# Reading a nanobody interface, one question at a time

The target is an NFACT RNA-binding domain-containing protein from a viral metagenome.

Target sequence: MPRIIQKYIDSLKVEIEYHVGQNAKDNIDILHTSRDNDIWFHIDGEASCHVIAKTNDIVTSNKKQLGHIVSQGAVLCKQFSKFKSAKDVPIVYTKVCNVTPTEKVGQVIATNTKIITI

Starting nanobody: QVQLQESGGGLVQAGESLRLSCAASGGTSRIYAMGWFRQAPGKEREFVASIEVSDGKTYAMDFVKGRFTISRDNSKNTLYLQMNSLKPEDTAVYYCAALLGYLDVKSAEDYNYWGQGTQVTVSS

Modelled complex:
Amino acid sequence: MPRIIQKYIDSLKVEIEYHVGQNAKDNIDILHTSRDNDIWFHIDGEASCHVIAKTNDIVTSNKKQLGHIVSQGAVLCKQFSKFKSAKDVPIVYTKVCNVTPTEKVGQVIATNTKIITI
Amino acid sequence: QVQLQESGGGLVQAGESLRLSCAASGGTSRIYAMGWFRQAPGKEREFVASIEVSDGKTYAMDFVKGRFTISRDNSKNTLYLQMNSLKPEDTAVYYCAALLGYLDVKSAEDYNYWGQGTQVTVSS
């Protein structure tokens, strides 16, 4: 069962729902229940949980608001990984519409990716 | 379907160098990372080094740092492993592998396609 975590984003004055996979099955399931403009997160180069920010219907006024959503998702991705205490952990993210599962459970191909290091 | 063709293995003396090559063909535009693994007789396959295709970020085991260098020629879709200061304990079959998507670049179980291996033998 994936974790469902609500995080208040002060710049938006709303709570954003984040889904965090606990295994390879969860990681695929949260992708299947996500929508095109949700945001997917993963650690670069490592096996990691997938995080989905449920933002498809969230309207942002500026890039700072989007940046706060992204920062929180990256923090969750790191927090629930074996790198929670490491410095400079590279978190890759992109819109769910750019994420495609492969035949290998838990593996996805992602395009138009960006990296935030935390 | 990615095909991997390894070359460059052989017999060398301890302290010498060897360069392994791996030519990738087929659907190579979808490769996230490529890596080198090795397997000595009676041992499990172990990670040596890997490289992310998009930005060239590399990963290597501590036992090879300073001696082995992984690299890739983007124009030829060819992966290399430059092996310097070879030791008898480096004797193994060396495998090239390709990883299609986000998983662990250091875990053999996560890689999707494998070459057939090339033997490296280091005599004392």

Everything below is computed, not measured: the structures are modelled, and the outcomes are binding predictions taken from a model's own score of the interface.

## Round 1: E52N and N112T

Q: Numbering simply runs along each chain. In the nanobody's CDR2, E52 sits close to the target's D44, acid near acid. In CDR3, N112 hydrogen-bonds to the target's Q107. The mutations are E52N and N112T. What happens?

A: Predicted affinity decreases sharply, and the starting design stays as the reference. The model finds no placement it trusts, so the new contacts can't be read. Removing the acid at 52 should ease repulsion, so the trouble may lie at 112, where threonine lacks asparagine's amide. The pair can't settle that.

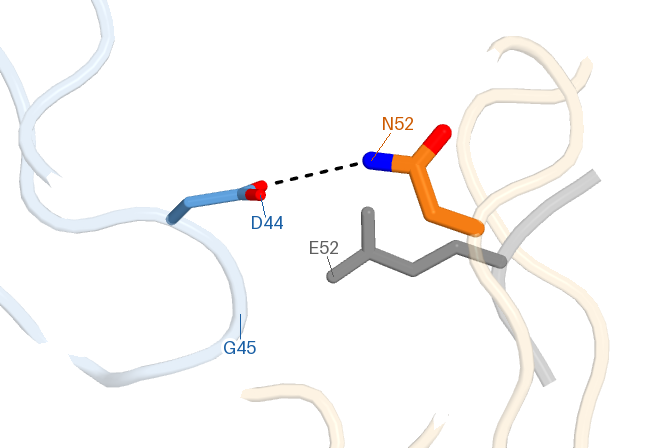
Close-up of E52N, with the old side chain in gray, the new one in orange and the target's D44 and G45 in blue. The close-ups each come from a single predicted structure, whose polar contacts are dashed; only those that persist from model to model count as bonds in the text.

## Round 2: E52L, D104S and K106R

Q: E52 still faces the target's D44. In CDR3, D104 lies near the target's E46, another pair of like charges, and packs against A47. Its neighbour K106 forms a salt bridge with that same E46. What do E52L, D104S and K106R do together?

A: The modelled interaction gets stronger, and all three mutations enter the reference. L52 only grazes D44, S104 keeps the packing on A47, and R106 keeps the salt bridge with E46. A likely reason is less repulsion: two binder acids have left the neighbourhood of two target acids. How much each mutation contributes is unknown.

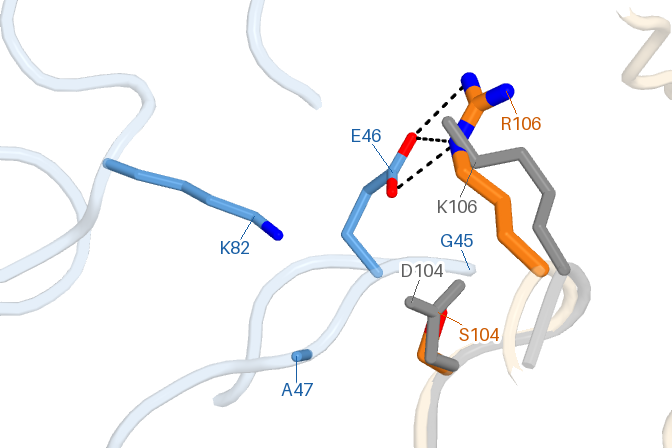
Close-up of D104S and K106R with the target's G45, E46, A47 and K82.

## Round 3: Y59H and G101T

Q: Y59, in CDR2, uses its side chain to hydrogen-bond to the backbone of the target's D44. G101, in CDR3, lightly touches the target's Q107, V108 and I109. Now try Y59H with G101T. Better or worse?

A: Much worse: predicted affinity decreases by a wide margin, and the reference is unchanged. No reliable pose emerges. Threonine puts a side chain where glycine has none, which may crowd the loop against the target, but Y59H could be just as responsible.

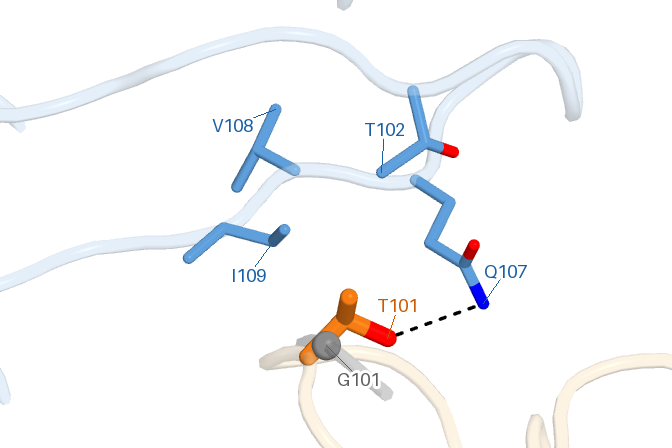
Close-up of G101T with the target's T102, Q107, V108 and I109.

## Round 4: Y59L and D110Q

Q: Y59 again offers its hydrogen bond to the backbone of D44. D110, in CDR3, makes only slight contact with the target's K104 and Q107. What follows from Y59L and D110Q?

A: The modelled interaction gets far weaker, so neither mutation is kept. The model is unsure where the binder sits. Leucine can't hydrogen-bond through its side chain, so the link to D44 would have to go. D110Q also removes a negative charge near K104, and its share is unclear.

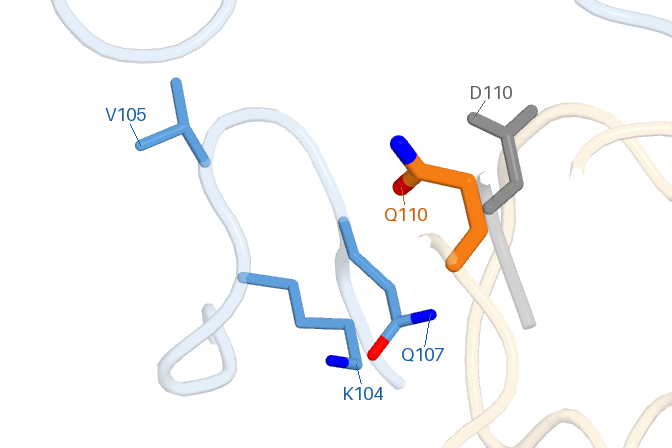
Close-up of D110Q with the target's K104, V105 and Q107.

## Round 5: R30N and N112Y

Q: R30, in CDR1, brushes the target's I109. N112 holds its hydrogen bond to Q107. The mutations are R30N and N112Y. Does a large aromatic ring suit position 112?

A: Not in this combination. Predicted affinity decreases heavily, the reference stands, and the pose can't be trusted. R30 had little contact to lose, so the swap of a compact amide for a bulky ring at 112 is the likelier cause, though this round doesn't isolate it.

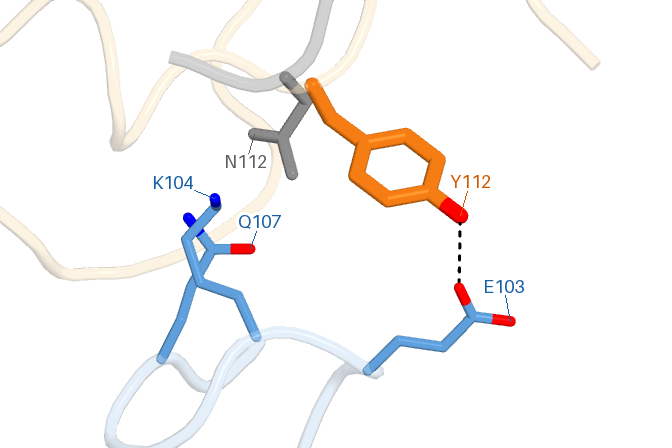
Close-up of N112Y with the target's E103, K104 and Q107.

## Round 6: Y59H and N112T

Q: Both positions are familiar: Y59 bonds to the backbone of D44, and N112 bonds to Q107. Here Y59H and N112T arrive together. Can histidine and threonine, both polar, stand in?

A: The modelled interaction gets much weaker, and the reference is kept. Once more there is no dependable placement to inspect. Both replacements can hydrogen-bond in principle, so polarity alone doesn't seem to be enough; size and shape may matter too.

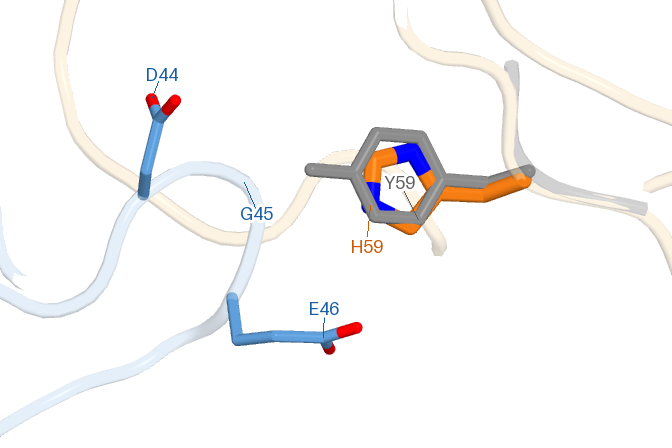
Close-up of Y59H with the target's D44, G45 and E46.

## Round 7: Y102W, L103A and N112D

Q: Y102, in CDR3, packs on the target's W40, H42, V92 and A110, and its backbone pairs with that of V108. L103 packs on K104, G106 and Q107, while N112 bonds to Q107. What do Y102W, L103A and N112D bring?

A: A large drop in predicted affinity, with no trustworthy pose, so nothing carries forward. Tryptophan is also aromatic but bulkier, and may not fit where tyrosine does. With three contacting residues altered at once, no single one can be blamed.

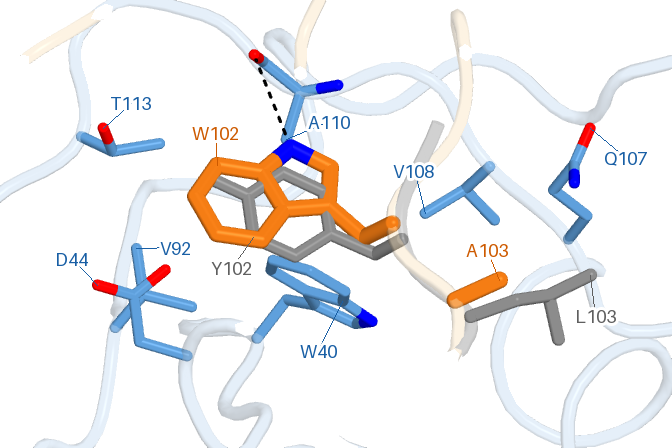
Close-up of Y102W and L103A with the target's W40, D44, V92, Q107, V108, A110 and T113.

## Round 8: R30G, Y59T and R106K

Q: R30 grazes I109, Y59 bonds to the backbone of D44, and R106 forms its salt bridge with E46. The mutations are R30G, Y59T and R106K. Lysine keeps the positive charge; is that enough?

A: Predicted affinity decreases strongly, and the reference holds. This time contacts can be read. G30 still grazes I109, but T59 and K106 have no lasting contact with the target. V105 loses its backbone pairing with G45, while Y102 gains packing on V108. Threonine is probably too small to replace tyrosine. Charge doesn't explain position 106, since lysine made the salt bridge in the starting design.

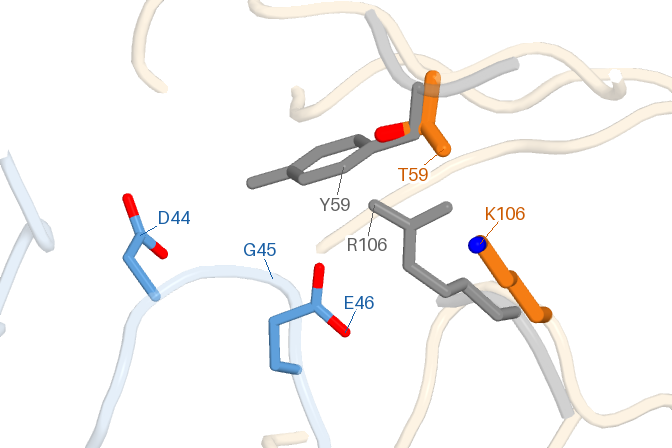
Close-up of Y59T and R106K with the target's D44, G45 and E46.

## Round 9: L103F and Y111P

Q: L103 packs on K104, G106 and Q107. Y111, also in CDR3, lightly meets K104. What if L103F adds an aromatic ring and Y111P adds a proline?

A: The modelled interaction gets far weaker, and both mutations are dropped. The binder's position is uncertain, so no contacts can be compared. Proline is rigid and may force the loop out of shape, but the larger side chain at 103 remains an equal suspect.

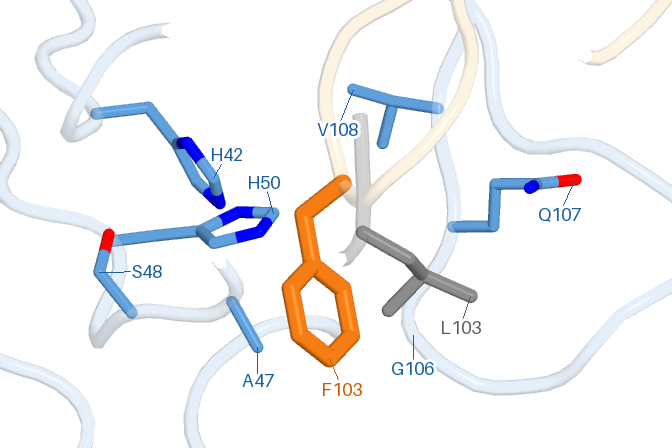
Close-up of L103F with the target's H42, A47, S48, H50, G106, Q107 and V108.

## Round 10: Y59N and D110E

Q: Y59 keeps its bond to the backbone of D44, and D110 its slight touch on K104 and Q107. The mutations are Y59N and D110E. One shrinks a side chain; the other lengthens an acid without changing its charge. What is the result?

A: Again predicted affinity falls a long way, and the reference remains. No confident arrangement appears. Asparagine is polar but lacks tyrosine's ring, which may be part of what position 59 needs. The effect of D110E can't be separated.

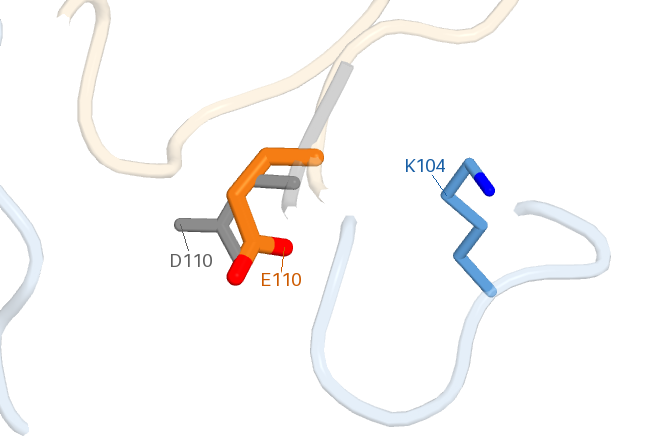
Close-up of D110E with the target's K104.

## Round 11: L103T and S104Y

Q: L103 packs on K104, G106 and Q107, and its neighbour S104 packs on A47. Consider L103T with S104Y. Does a larger residue at 104 gain useful surface?

A: It gains some, yet the modelled interaction gets much weaker, and the reference stays put. Y104 packs on E46 as well as A47, but T103 keeps only Q107, and R106 loses its salt bridge with E46. The bulky tyrosine may be displacing the arginine from the acid they now share.

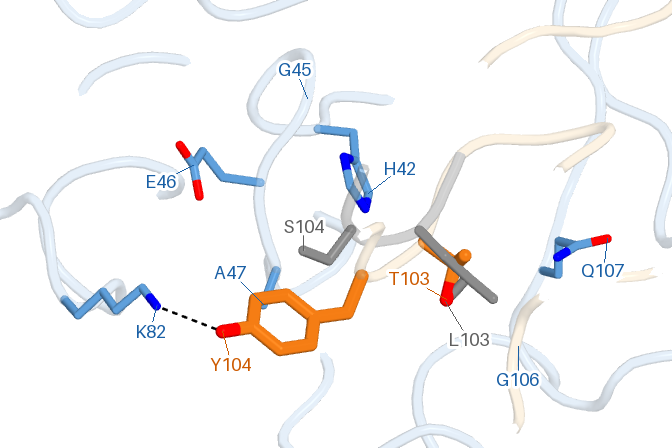
Close-up of L103T and S104Y with the target's H42, G45, E46, A47, K82, G106 and Q107.

## Round 12: Y59F and G101A

Q: Y59F removes a single hydroxyl from the side chain that bonds to the backbone of D44. G101A adds a single methyl group where the loop skims Q107, V108 and I109. Are changes this small tolerated?

A: Together they are not: predicted affinity decreases by a large amount, and the reference is untouched. The model doesn't commit to a pose. Phenylalanine keeps the ring but can't make the hydrogen bond, which suggests that the hydroxyl matters. G101A still shares the suspicion.

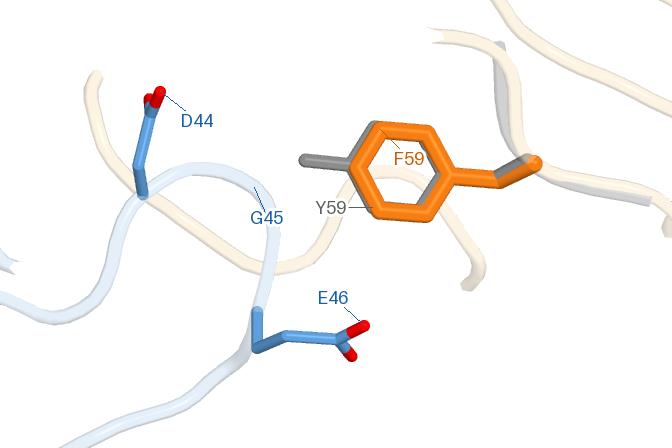
Close-up of Y59F with the target's D44, G45 and E46.

## Round 13: L103G and D110A

Q: L103 packs on K104, G106 and Q107, and D110 barely reaches K104 and Q107. The mutations are L103G and D110A, which strip away both side chains almost entirely. What does the interface do?

A: The modelled interaction gets stronger, and both mutations join the reference. G103 now skims H42, G45, E46 and A47, while A110 makes a hydrogen bond to Q107 through its backbone. That new bond may help, but the contacts don't fully explain why giving up leucine's packing pays.

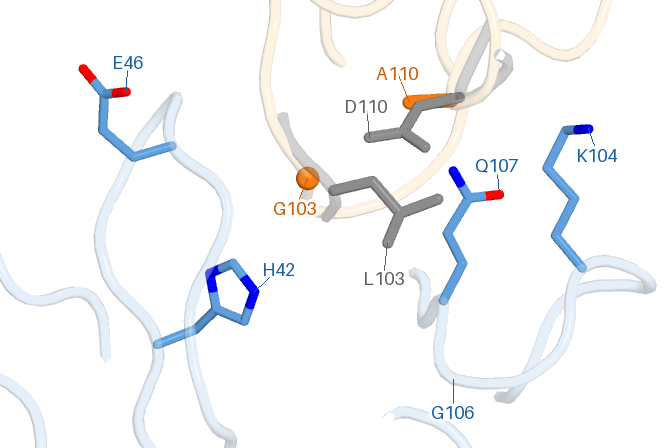
Close-up of L103G and D110A with the target's H42, E46, K104, G106 and Q107.

## Round 14: L52T, K57S and Y59D

Q: In the new reference, three CDR2 residues touch the target only lightly: L52 at D44, K57 at P90, and Y59 at D44, G45 and E46. What do L52T, K57S and Y59D do to such faint contacts?

A: Predicted affinity decreases greatly, and the reference is retained. All three new residues lose steady contact with the target. An acid at 59 would face the acids D44 and E46, so repulsion is a plausible part of the cause. Faint contacts may still matter.

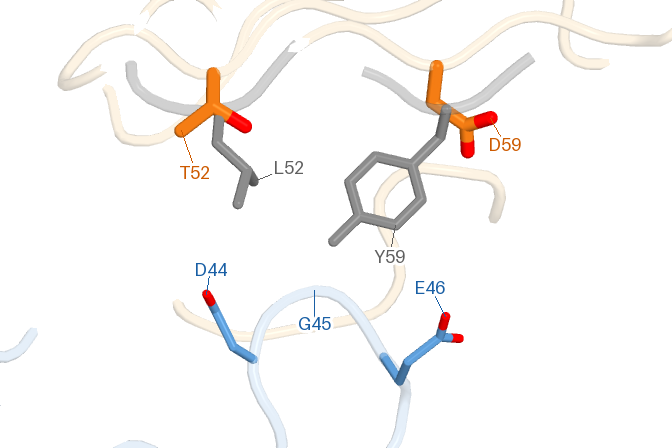
Close-up of Y59D and L52T with the target's D44, G45 and E46.

## Round 15: L99Q, G103R and N112Y

Q: All three positions lie in CDR3. L99 slightly touches Q107, G103 skims H42, G45, E46 and A47, and N112 bonds to Q107. The mutations are L99Q, G103R and N112Y. Is there room for a long, positive side chain at 103?

A: This set gives no sign of it. The modelled interaction gets far weaker, the pose is unreliable, and the reference continues. Tyrosine at 112 again takes away the amide that met Q107, a possible cause, but G103R and L99Q can't be cleared.

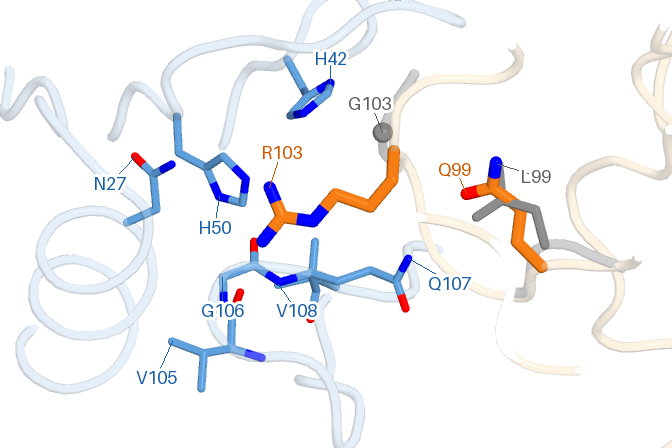
Close-up of G103R and L99Q, with the variant laid onto the earlier design's pose, and the target's N27, H42, H50, V105, G106, Q107 and V108.

## Round 16: S54K and G103D

Q: S54, in CDR2, has no steady contact with the target. G103 only skims H42, G45, E46 and A47. Now S54K adds a positive charge and G103D a negative one. Do they find partners?

A: Both do. Predicted affinity increases, and the pair is carried forward. K54 forms a salt bridge with D44. D103 forms one with K104, and also bonds to and packs on Q107. E109 loses its backbone hydrogen bond to K104. Opposite charges meeting on both sides is the likely reason, though the two gains aren't separated.

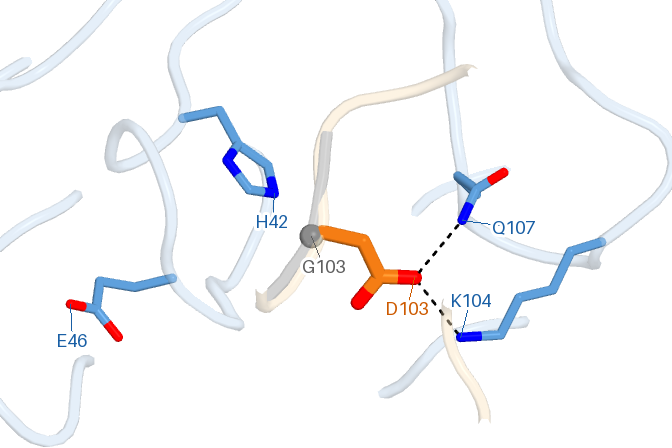
Close-up of G103D with the target's H42, E46, K104 and Q107.

## Round 17: Y59K and Y102F

Q: Y59 lightly touches D44, G45 and E46. Y102 packs on W40, H42, V92 and A110, with its backbone paired to V108. The mutations are Y59K and Y102F. Does a lysine near two acids help?

A: It finds partners, yet predicted affinity decreases, clearly but less drastically than in many rounds, and the reference stays. K59 bonds to the backbone of G45 and forms a salt bridge with E46. F102 keeps every listed contact of Y102. K54, however, leaves D44 and bonds to T113 instead. Losing that salt bridge may outweigh the gains.

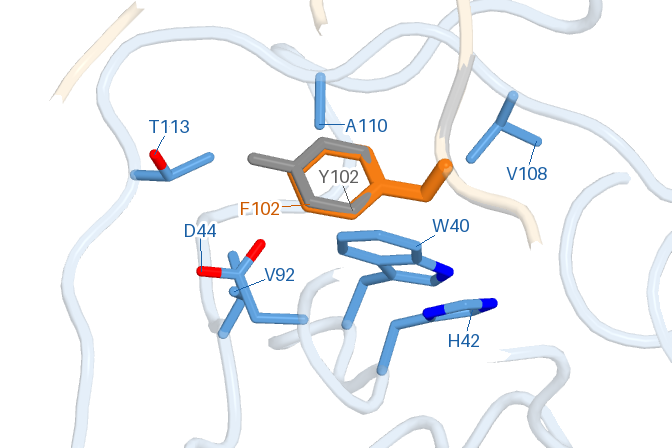
Close-up of Y102F with the target's W40, H42, D44, V92, V108, A110 and T113.

## Round 18: L52K, L100Y and Y102D

Q: L52 grazes D44, L100 in CDR3 packs on I109, and Y102 covers W40, H42, V92 and A110. What comes of L52K, L100Y and Y102D?

A: The modelled interaction gets much weaker, and the reference is unchanged. K52 takes up a salt bridge with D44, but K54 loses its own. Y100 only brushes I109. D102 keeps its backbone pairing with V108 and bonds to H42 and the backbone of G45, but gives up V92 and A110 and lies near the acid D44. A charged side chain probably suits this largely nonpolar, aromatic patch poorly.

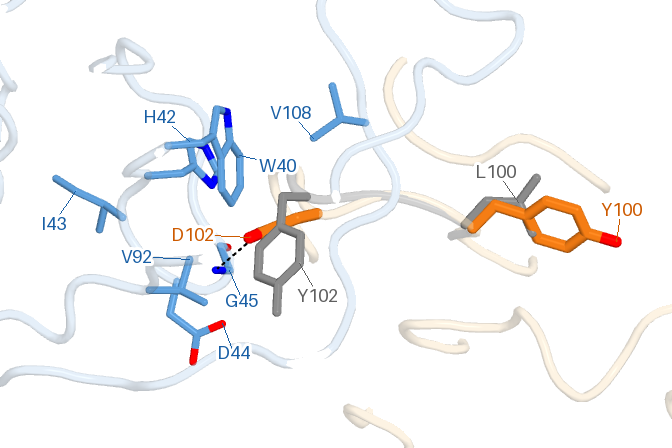
Close-up of Y102D and L100Y with the target's W40, H42, I43, D44, G45, V92 and V108.

## The final design

The best design is the reference from round 16. It carries E52L, S54K, L103D, D104S, K106R and D110A, and its predicted affinity is far above that of the starting nanobody.

Final sequence: QVQLQESGGGLVQAGESLRLSCAASGGTSRIYAMGWFRQAPGKEREFVASILVKDGKTYAMDFVKGRFTISRDNSKNTLYLQMNSLKPEDTAVYYCAALLGYDSVRSAEAYNYWGQGTQVTVSS

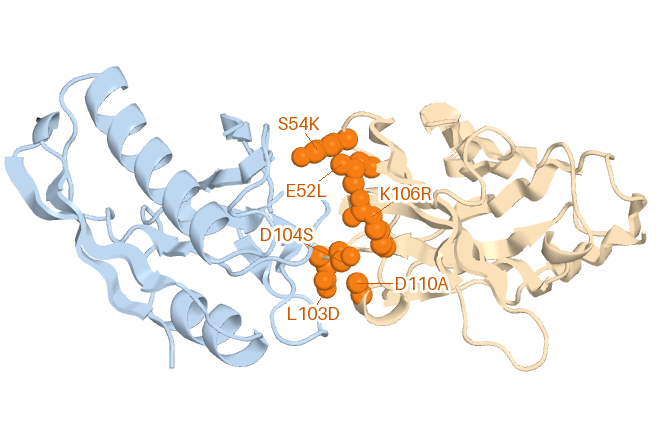
The whole final complex, with the target in pale blue, the binder in pale orange and the side chains that differ from the start as orange spheres.

## What this target wants from a binder

The predictions favor matching charge to charge. The target's D44 and E46 are acids: K54 and R106 pair with them in the final design, and replacing the nearby binder acids E52 and D104 came with a gain. The target's K104 is the reverse case, and D103 answers it.

They also favor an aromatic residue at 102, over W40, H42, V92 and A110. Tyrosine is the best seen; tryptophan, phenylalanine and aspartate all came in losing sets. L100 adds packing on I109.

Keep N112, whose side chain bonds to Q107: threonine, tyrosine and aspartate each arrived with losses. Keep Y59 too, since eight rounds that changed it all lost, even when lysine gained contacts there. Neither position was ever tested alone, so both lessons are strong hints, not proof.

At 103, the sets with glycine and then aspartate gained, while those with alanine, phenylalanine, threonine or arginine lost. At 110, alanine came with a gain, and glutamine and glutamate with losses. G101 is best left bare on present evidence, and S104 small.

What should be avoided? Acids facing D44 or E46, bulk beside R106, and trading one good salt bridge for another. A longer list of contacts doesn't guarantee a stronger predicted interaction.